A binder for this site on the small ribosomal subunit protein bS6 from Coprothermobacter has to cover a mostly β-strand surface where nonpolar side chains lie among acidic and basic ones. Burying the nonpolar groups is favorable, but a charge buried with them loses its water and generally needs a partner in return.

Target sequence: MNRKYELMVIYRAEDDNGYQEGNDWVTEKVQSYQGQVTKLDPWGLRRLAYPIEKRTQAYYSVFQIELPVENLDEFSQDLKVDERILRFMITRGE

Starting antibody Fv: VH: EVQLVQSGAEVKKPGASVKVSCKASGYSFAFYIMYWVRQAPGQGLEWIGEIIPVLGVINFNEKFKSRATLTVDTSTSTAYLELSSLRSEDTAVYYCARHSVNIYWGQGTLVTVSS VL: DIQMTQSPSSLSASVGDRVTITCKASQNVSEAVAWFQQKPGKAPKGLIRSADDLNSGVPSRFSGSGSGTDFTLTISSLQPEDFATYYCQQYFYIPQTFGQGTKVEIK

Computed backbone of the complex, before any changes:
Amino acid sequence: MNRKYELMVIYRAEDDNGYQEGNDWVTEKVQSYQGQVTKLDPWGLRRLAYPIEKRTQAYYSVFQIELPVENLDEFSQDLKVDERILRFMITRGE
Amino acid sequence: EVQLVQSGAEVKKPGASVKVSCKASGYSFAFYIMYWVRQAPGQGLEWIGEIIPVLGVINFNEKFKSRATLTVDTSTSTAYLELSSLRSEDTAVYYCARHSVNIYWGQGTLVTVSS
Amino acid sequence: DIQMTQSPSSLSASVGDRVTITCKASQNVSEAVAWFQQKPGKAPKGLIRSADDLNSGVPSRFSGSGSGTDFTLTISSLQPEDFATYYCQQYFYIPQTFGQGTKVEIK
């Protein structure tokens, strides 16, 4: 059963090219779990609440996705371990 | 349904401070970006700053950084904008807005600064 | 700061007309552009986010397009309730910035 989620991703990318590659990777990852990205909202460069890896700002994207509920945990784990991802958060979508 | 309800109009003298509240309901308050915008009479829109409550992330327009404070109370789902050292040019309607799949705006709070 | 320049600053149109409003960013802002409608004495109403994504409940006669620096809001067949001021907004760079507005008036 597919459910709607909002996914906020914060990347380690340091330039626009790496940011785009990160967004592409997340999109492919969603698809690999039989989901789809219905919208990608590129929030660009924003401050971090505290320095992480000596960074004071990072690239943010917000994704609206649909994903089978049974695939969410494995999808989340793939994001946790990938070196492109600094932080991410998932909530139920509207 | 998503609602953003703001505190009532304020009249202030130059040099004072004002604190505007924005109470949110109908969604998961902590996750979504909330930002503040003002509109002086007959003028366009000016962004003040934003907060992402769950992350504790705050970003400001440099113009306001020294005078503006953004806070949240997650237990009451309420965001606050405080603006200090008020001047007559700060007279405006102040709006909160939530950005996500849909963008929702509060009804606005008129702040009048006059001597 | 990113300057958002709207064209035209005002226009007159009749019910049923196709209306096009443009917004040019001073730098590449990707697709991070929103459009808002505002009527006198009212809060802005969100129409579009991420350049082309229509907000829920917004009539399909509204559409957006663009990427990078050039963005367009189109109303395919103007209705009486569409006479208002329209703003674009970029949110890719801090500070977020708005266009100066386009007033759409009845002819």

All structures and binding effects here are computed, not measured. Numbering runs sequentially along each chain, with no antibody numbering scheme. Binder residues are marked VH or VL, and unmarked residues belong to the target. Each mutant is built on and compared with the parent sequence, meaning the best design up to that point.

The first mutant is VH V57A/VL A32G. VH Val57, in CDR-H2, rests against Leu48 and Ala49 in a target loop, while VL Ala32, in CDR-L1, meets Pro42. The predicted consequence is strengthened binding, so this becomes the parent sequence. VH Ala57 keeps only Ala49, VL Gly32 just grazes Pro42, and VL Tyr93 gains a hydrogen bond to Asp16. Smaller side chains may let the Fv settle differently, though neither mutation can be credited alone.

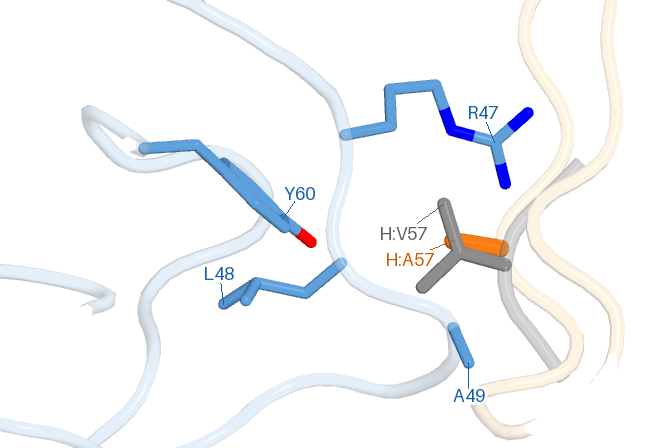
VH V57A beside Leu48 and Ala49, with the old side chain gray, the new one orange and target residues blue. These views use one predicted model apiece and draw its polar contacts as dashes; the text goes by what most predictions agree on, which may be fewer bonds.

In VH N59E/VL Y91E, the asparagine being replaced hydrogen-bonds to the Arg47 backbone. The tyrosine, in CDR-L3, hydrogen-bonds to Asp41 and lies against Trp43. Predicted binding is impaired. VH Glu59 trades the backbone bond for a salt bridge to Arg47, and VL Glu91 retains only a main-chain bond to Arg46. A carboxylate is probably a poor substitute for a ring that donates a hydrogen bond to an acid.

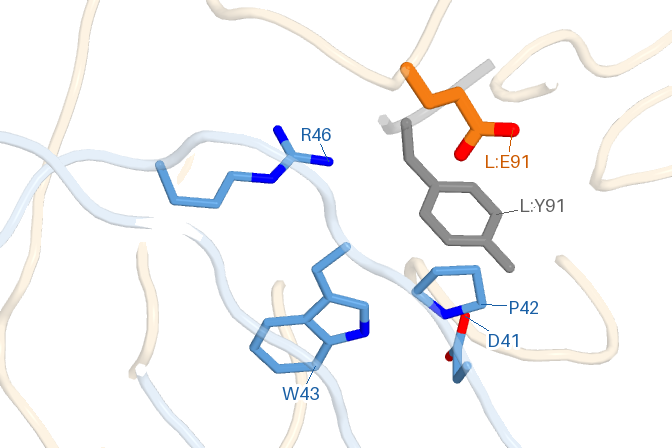
VL Y91E with Asp41, Trp43 and Arg46.

VH A57W/VL D53Q changes the alanine touching Ala49 and a CDR-L2 aspartate that forms a salt bridge with Lys39. This pair is predicted to weaken affinity sharply. VH Trp57 reaches Ile10, Leu48 and Ala49, but VL Gln53 hardly meets Lys39. The lost charge pair may be responsible, or the indole may crowd its loop, since VH Ile52 and VH Leu55 both lose contacts.

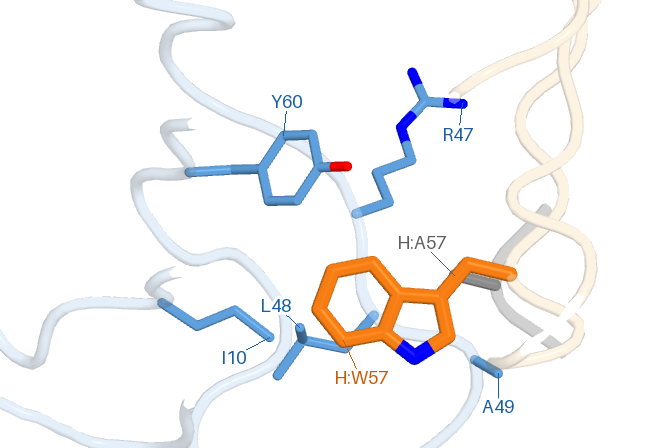
VH A57W with Ile10, Leu48, Ala49 and Tyr60.

VH S100F/VL D53N alters the same aspartate along with a CDR-H3 serine that only brushes Asp41 and Glu94. The computed consequence is much weaker binding. VH Phe100 presses against Glu6, Asp41, Val62, Phe63 and Gln64, possibly shielding the acids from water. VL Asn53 resembles aspartate in shape but lacks its charge, and the Lys39 bridge disappears.

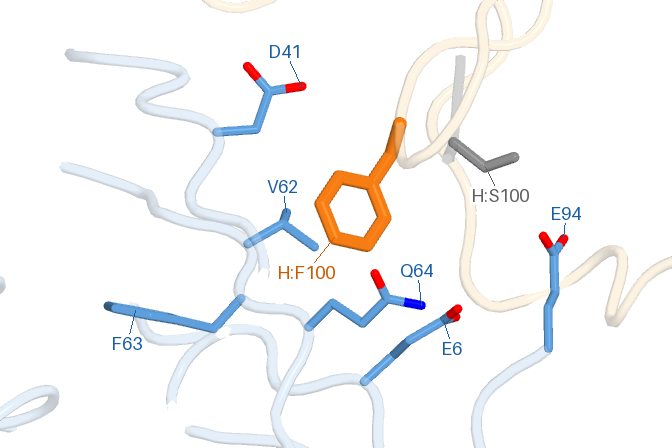
VH S100F among Glu6, Asp41, Val62 and Gln64.

VH S100V/VL Q96E pairs another substitution of that serine with one at a CDR-L3 glutamine on the fringe of Arg46. Modelled binding is severely impaired. VH Val100 contacts Trp43 and Val62 and VL Glu96 forms a salt bridge with Arg46, yet VH His99 loses its hydrogen bond to Asp41. Even modest bulk at VH 100 may disturb its neighbor, although VL Glu96 could also be at fault.

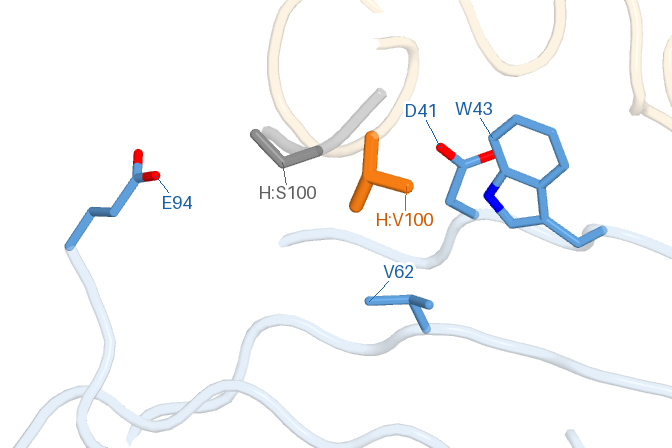
VH S100V with Asp41, Trp43 and Val62.

VL G32M/R49S replaces the glycine near Pro42 and a framework arginine that forms a salt bridge with Asp41 and a hydrogen bond with Gln64. Expected affinity drops steeply. VL Met32 lies against Tyr19 and Pro42, but VL Ser49 makes no lasting contact, and VH His99 again lets go of Asp41. Stripping that acid of its counter-charge is a likely cause.

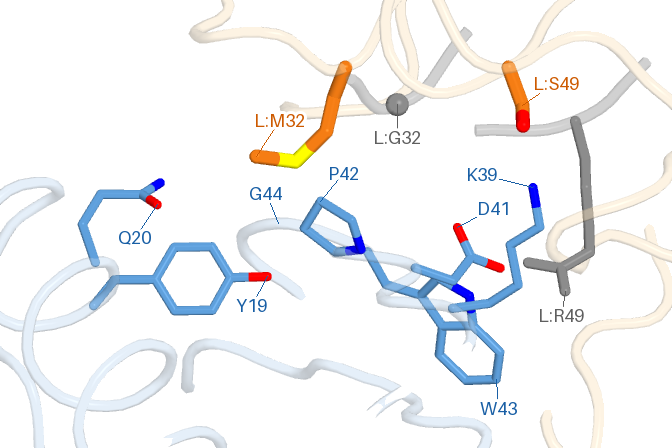
VL G32M/R49S with Tyr19, Lys39, Asp41 and Pro42.

In VH L55I/VL Y93F, the original leucine sits on Tyr60, while the tyrosine hydrogen-bonds to Asp16 and touches Leu45. The predicted consequence is preserved binding, and the parent sequence stays. VH Ile55 keeps Tyr60 and adds Met89, whereas VL Phe93 has no stable contact. Either the Asp16 bond is worth little or the extra nonpolar contact offsets its loss.

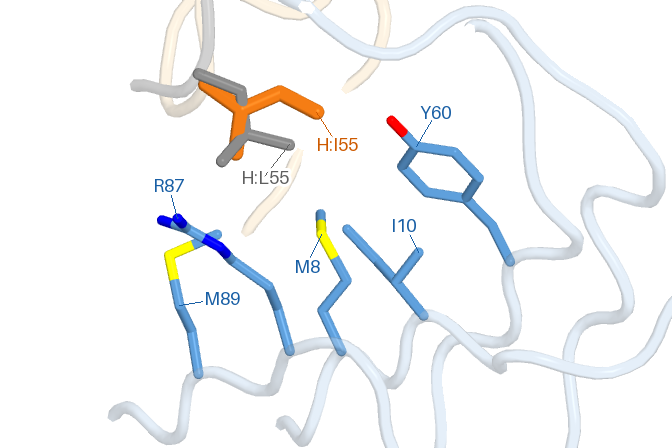
VH L55I with Met8, Tyr60 and Met89.

VH N102H/VL E31K changes a CDR-H3 asparagine with no persistent target contact and a CDR-L1 glutamate resting on Pro42. Computed binding is improved, and both mutations enter the parent sequence. VH His102 still makes no lasting contact and VL Lys31 only skims Pro42, but VL Ser50 now hydrogen-bonds to Asp41. Reversing a charge in the neighborhood of that acid might help, though the direct contacts offer little explanation.

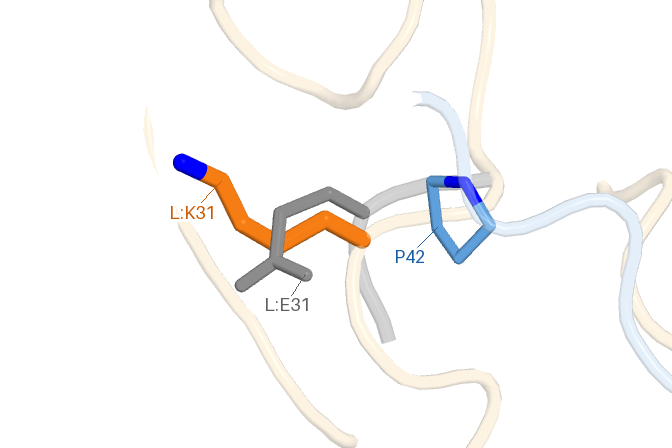
VL E31K beside Pro42.

VL N28S/Y93E alters both an asparagine that grazes Asp16 and the tyrosine bonded to that same acid. The pair is predicted to weaken affinity greatly. VL Ser28 loses touch with the target, and VL Glu93 gives up Asp16 and Leu45 for a glancing contact with Arg46. Phenylalanine was tolerated at VL 93 without the Asp16 bond, so the trouble may be the added negative charge, the missing ring or the serine.

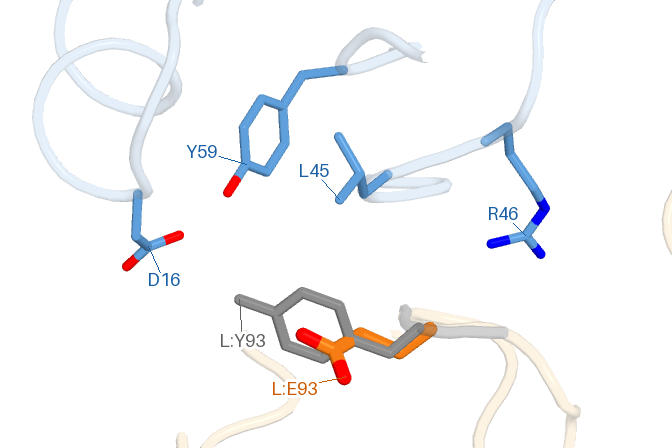
VL Y93E with Asp16, Leu45 and Arg46.

VL N28S/D53T repeats that asparagine mutation, now with a change to the aspartate paired with Lys39. The modelled consequence is a large loss of binding. VL Thr53 touches Lys39 without balancing its charge, and VL Tyr93 loses its bond to Asp16. The broken salt bridge is a plausible cause, but N28S appears in both of these mutants and cannot be assumed harmless.

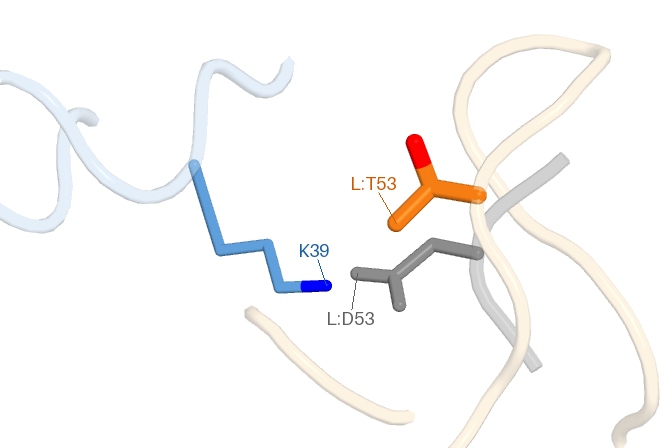
VL D53T beside Lys39.

VH S100R/VL Y91D replaces the serine at the edge of Asp41 and the tyrosine that hydrogen-bonds to it. Predicted binding is heavily impaired. VH Arg100 forms a salt bridge with Glu6, but VL Asp91 keeps only the main-chain bond to Arg46, and VH His99 releases Asp41. The new ion pair apparently cannot make up for taking donors away from Asp41 and putting another acid nearby.

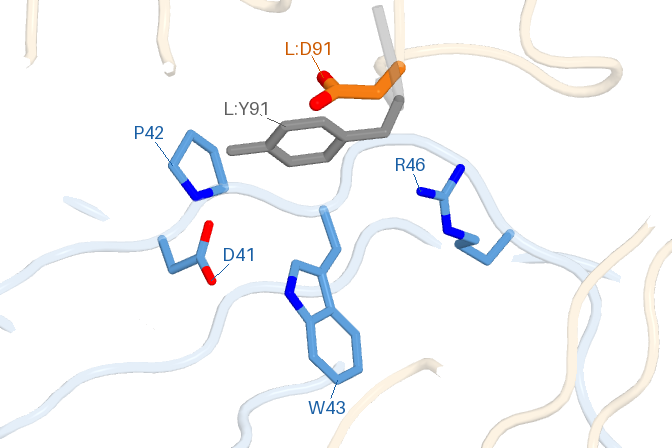
VL Y91D with Asp41, Trp43 and Arg46.

In VH I33V/VL S50I, the CDR-H1 isoleucine starts out against Trp43 and Arg46, and the serine is bonded to Asp41. These mutations leave computed affinity about as it is and are not kept. VH Val33 still covers Trp43, while VL Ile50 lies against Leu40 and Asp41. The serine's bond seems replaceable, perhaps because Asp41 keeps its other polar partners.

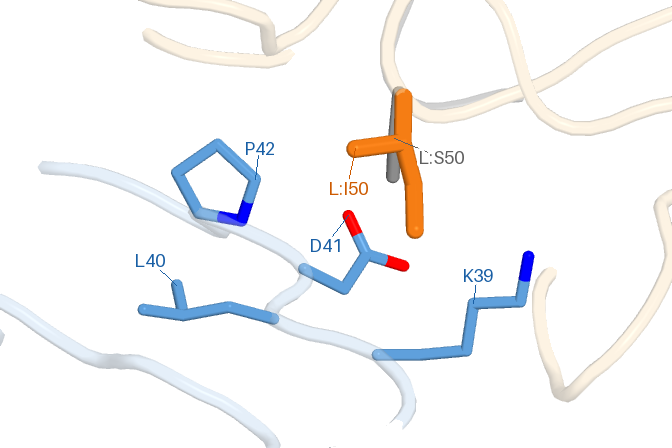
VL S50I with Leu40 and Asp41.

VH I33R/H99N changes that same isoleucine on Trp43 and the histidine that hydrogen-bonds to Asp41. The expected consequence is far weaker binding. No reliable bound arrangement emerges, so there are no new contacts to interpret. An arginine near Arg46 could be repelled, and asparagine might not reach Asp41, but both ideas are conjecture.

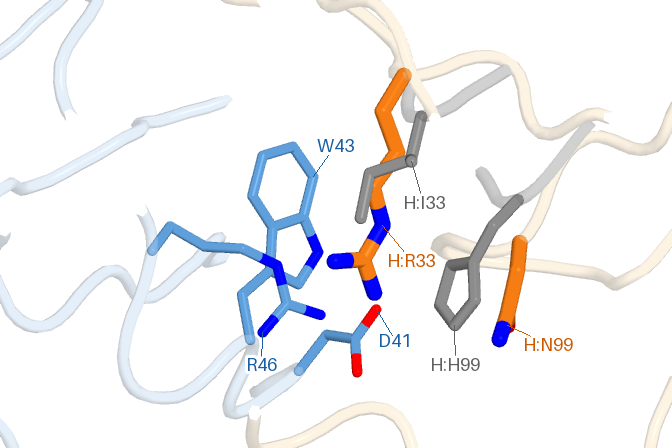
VH I33R/H99N with Asp41, Trp43 and Arg46.

VL F92L/I94V trims two CDR-L3 side chains. The phenylalanine contacts Tyr19, Pro42, Gly44 and Tyr59, and the isoleucine leans on Arg46. Modelled binding is strongly impaired. VL Val94 still meets Arg46, but VL Leu92 reaches neither tyrosine, and VL Ser50 and VL Tyr91 lose their bonds to Asp41. The aromatic ring probably fills a space that leucine cannot, helping to position the light chain.

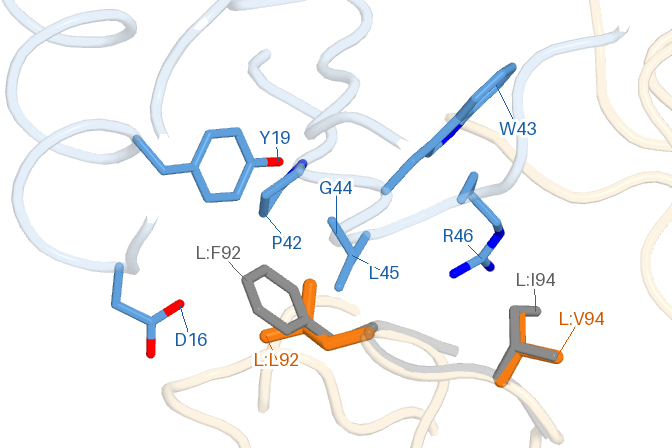
VL F92L/I94V with Tyr19, Pro42, Gly44 and Arg46.

VH F29S/VL N55Q replaces a CDR-H1 phenylalanine lying against Glu6 and a CDR-L2 asparagine with no regular target contact. The pair improves predicted affinity and joins the parent sequence. VH Ser29 hydrogen-bonds to Glu6, while VL Gln55 remains out of contact. A hydroxyl likely suits the carboxylate better than a phenyl ring does, though an indirect contribution from the glutamine is possible.

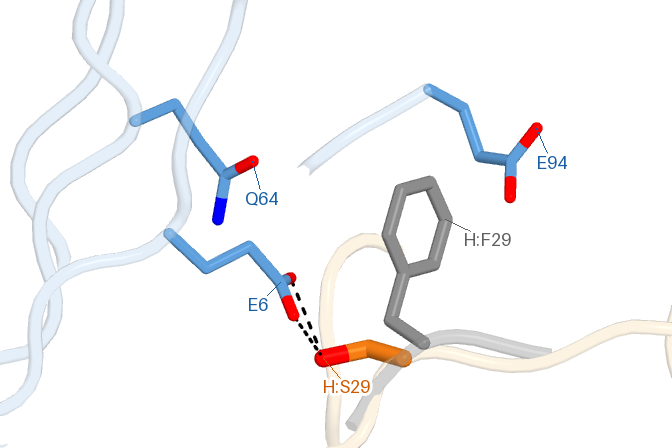
VH F29S with Glu6, Gln64 and Glu94.

VL D53F/Y91G removes the aspartate bridging to Lys39 and the tyrosine bonded to Asp41. The computed consequence is weakened binding. VL Phe53 lies against Lys39 with no charge pairing, and VL Gly91 keeps just the main-chain bond to Arg46. Losing these polar interactions fits the decline, but the contacts do not explain why it is milder than in the other VL 53 mutants.

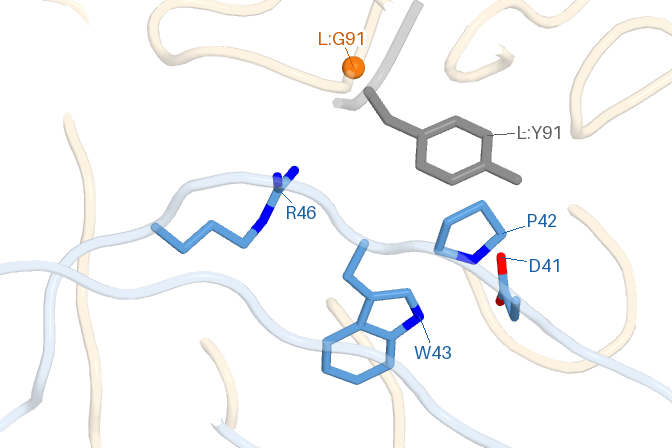
VL Y91G with Asp41, Trp43 and Arg46.

VH A57V/VL K31L restores the starting valine in place of the alanine on Ala49 and replaces the lysine skimming Pro42. Predicted binding is preserved, so the parent sequence stands. VH Val57 touches Arg47 and Ala49, and VL Leu31 stays marginal. Unless the effects cancel, this suggests that neither alanine at VH 57 nor a positive charge at VL 31 is essential.

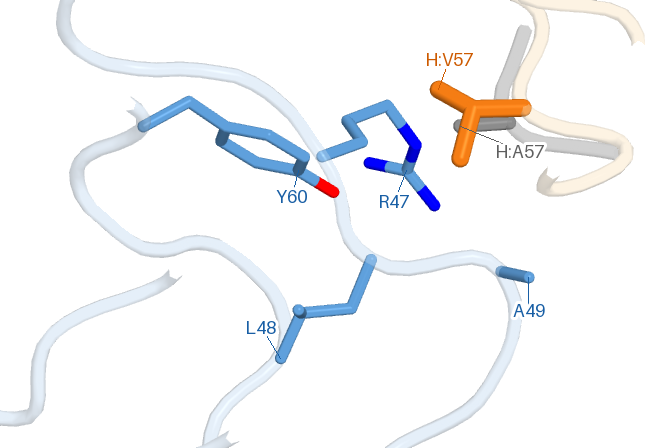
VH A57V with Arg47, Leu48 and Ala49.

The best design overall carries VH F29S/V57A/N102H and VL E31K/A32G/N55Q. It has a confidently modelled interface and is predicted to bind far better than the starting Fv.

Final sequence: VH: EVQLVQSGAEVKKPGASVKVSCKASGYSSAFYIMYWVRQAPGQGLEWIGEIIPVLGAINFNEKFKSRATLTVDTSTSTAYLELSSLRSEDTAVYYCARHSVHIYWGQGTLVTVSS VL: DIQMTQSPSSLSASVGDRVTITCKASQNVSKGVAWFQQKPGKAPKGLIRSADDLQSGVPSRFSGSGSGTDFTLTISSLQPEDFATYYCQQYFYIPQTFGQGTKVEIK

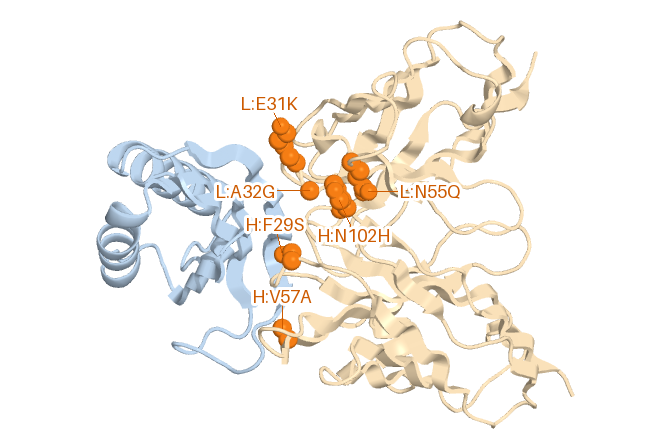
The final complex, with the target pale blue, the binder pale orange and side chains that differ from the start as orange spheres.

The predictions favor a binder that gives the target's charges suitable partners. Asp41 is central, met by the cation of VL Arg49 and hydrogen bonds from VL Tyr91 and VH His99. Lys39 appears to want an acid at VL 53, and Glu6 a small hydrogen-bond donor at VH 29. VH Glu50 pairs with Arg46 and VH Asn59 bonds to the Arg47 backbone throughout the improvements.

For nonpolar contact, the models favor an aromatic ring at VL 92 against Tyr19, Pro42 and Tyr59, and isoleucine or valine at VH 33 on Trp43. Leucine or isoleucine suits VH 55 on Tyr60. VH Phe31, never varied, covers Met8, Val62 and Met89.

They argue against acids at VL 91 or VL 93, neutral replacements for VL Arg49 or VL Asp53, and bulk at VH 100, VH 57 or VL 32. Because every mutation came paired with another, these assignments are inferences. Added packing or a new salt bridge repeatedly fails to rescue predicted binding when the existing partners of Asp41 or Lys39 are lost.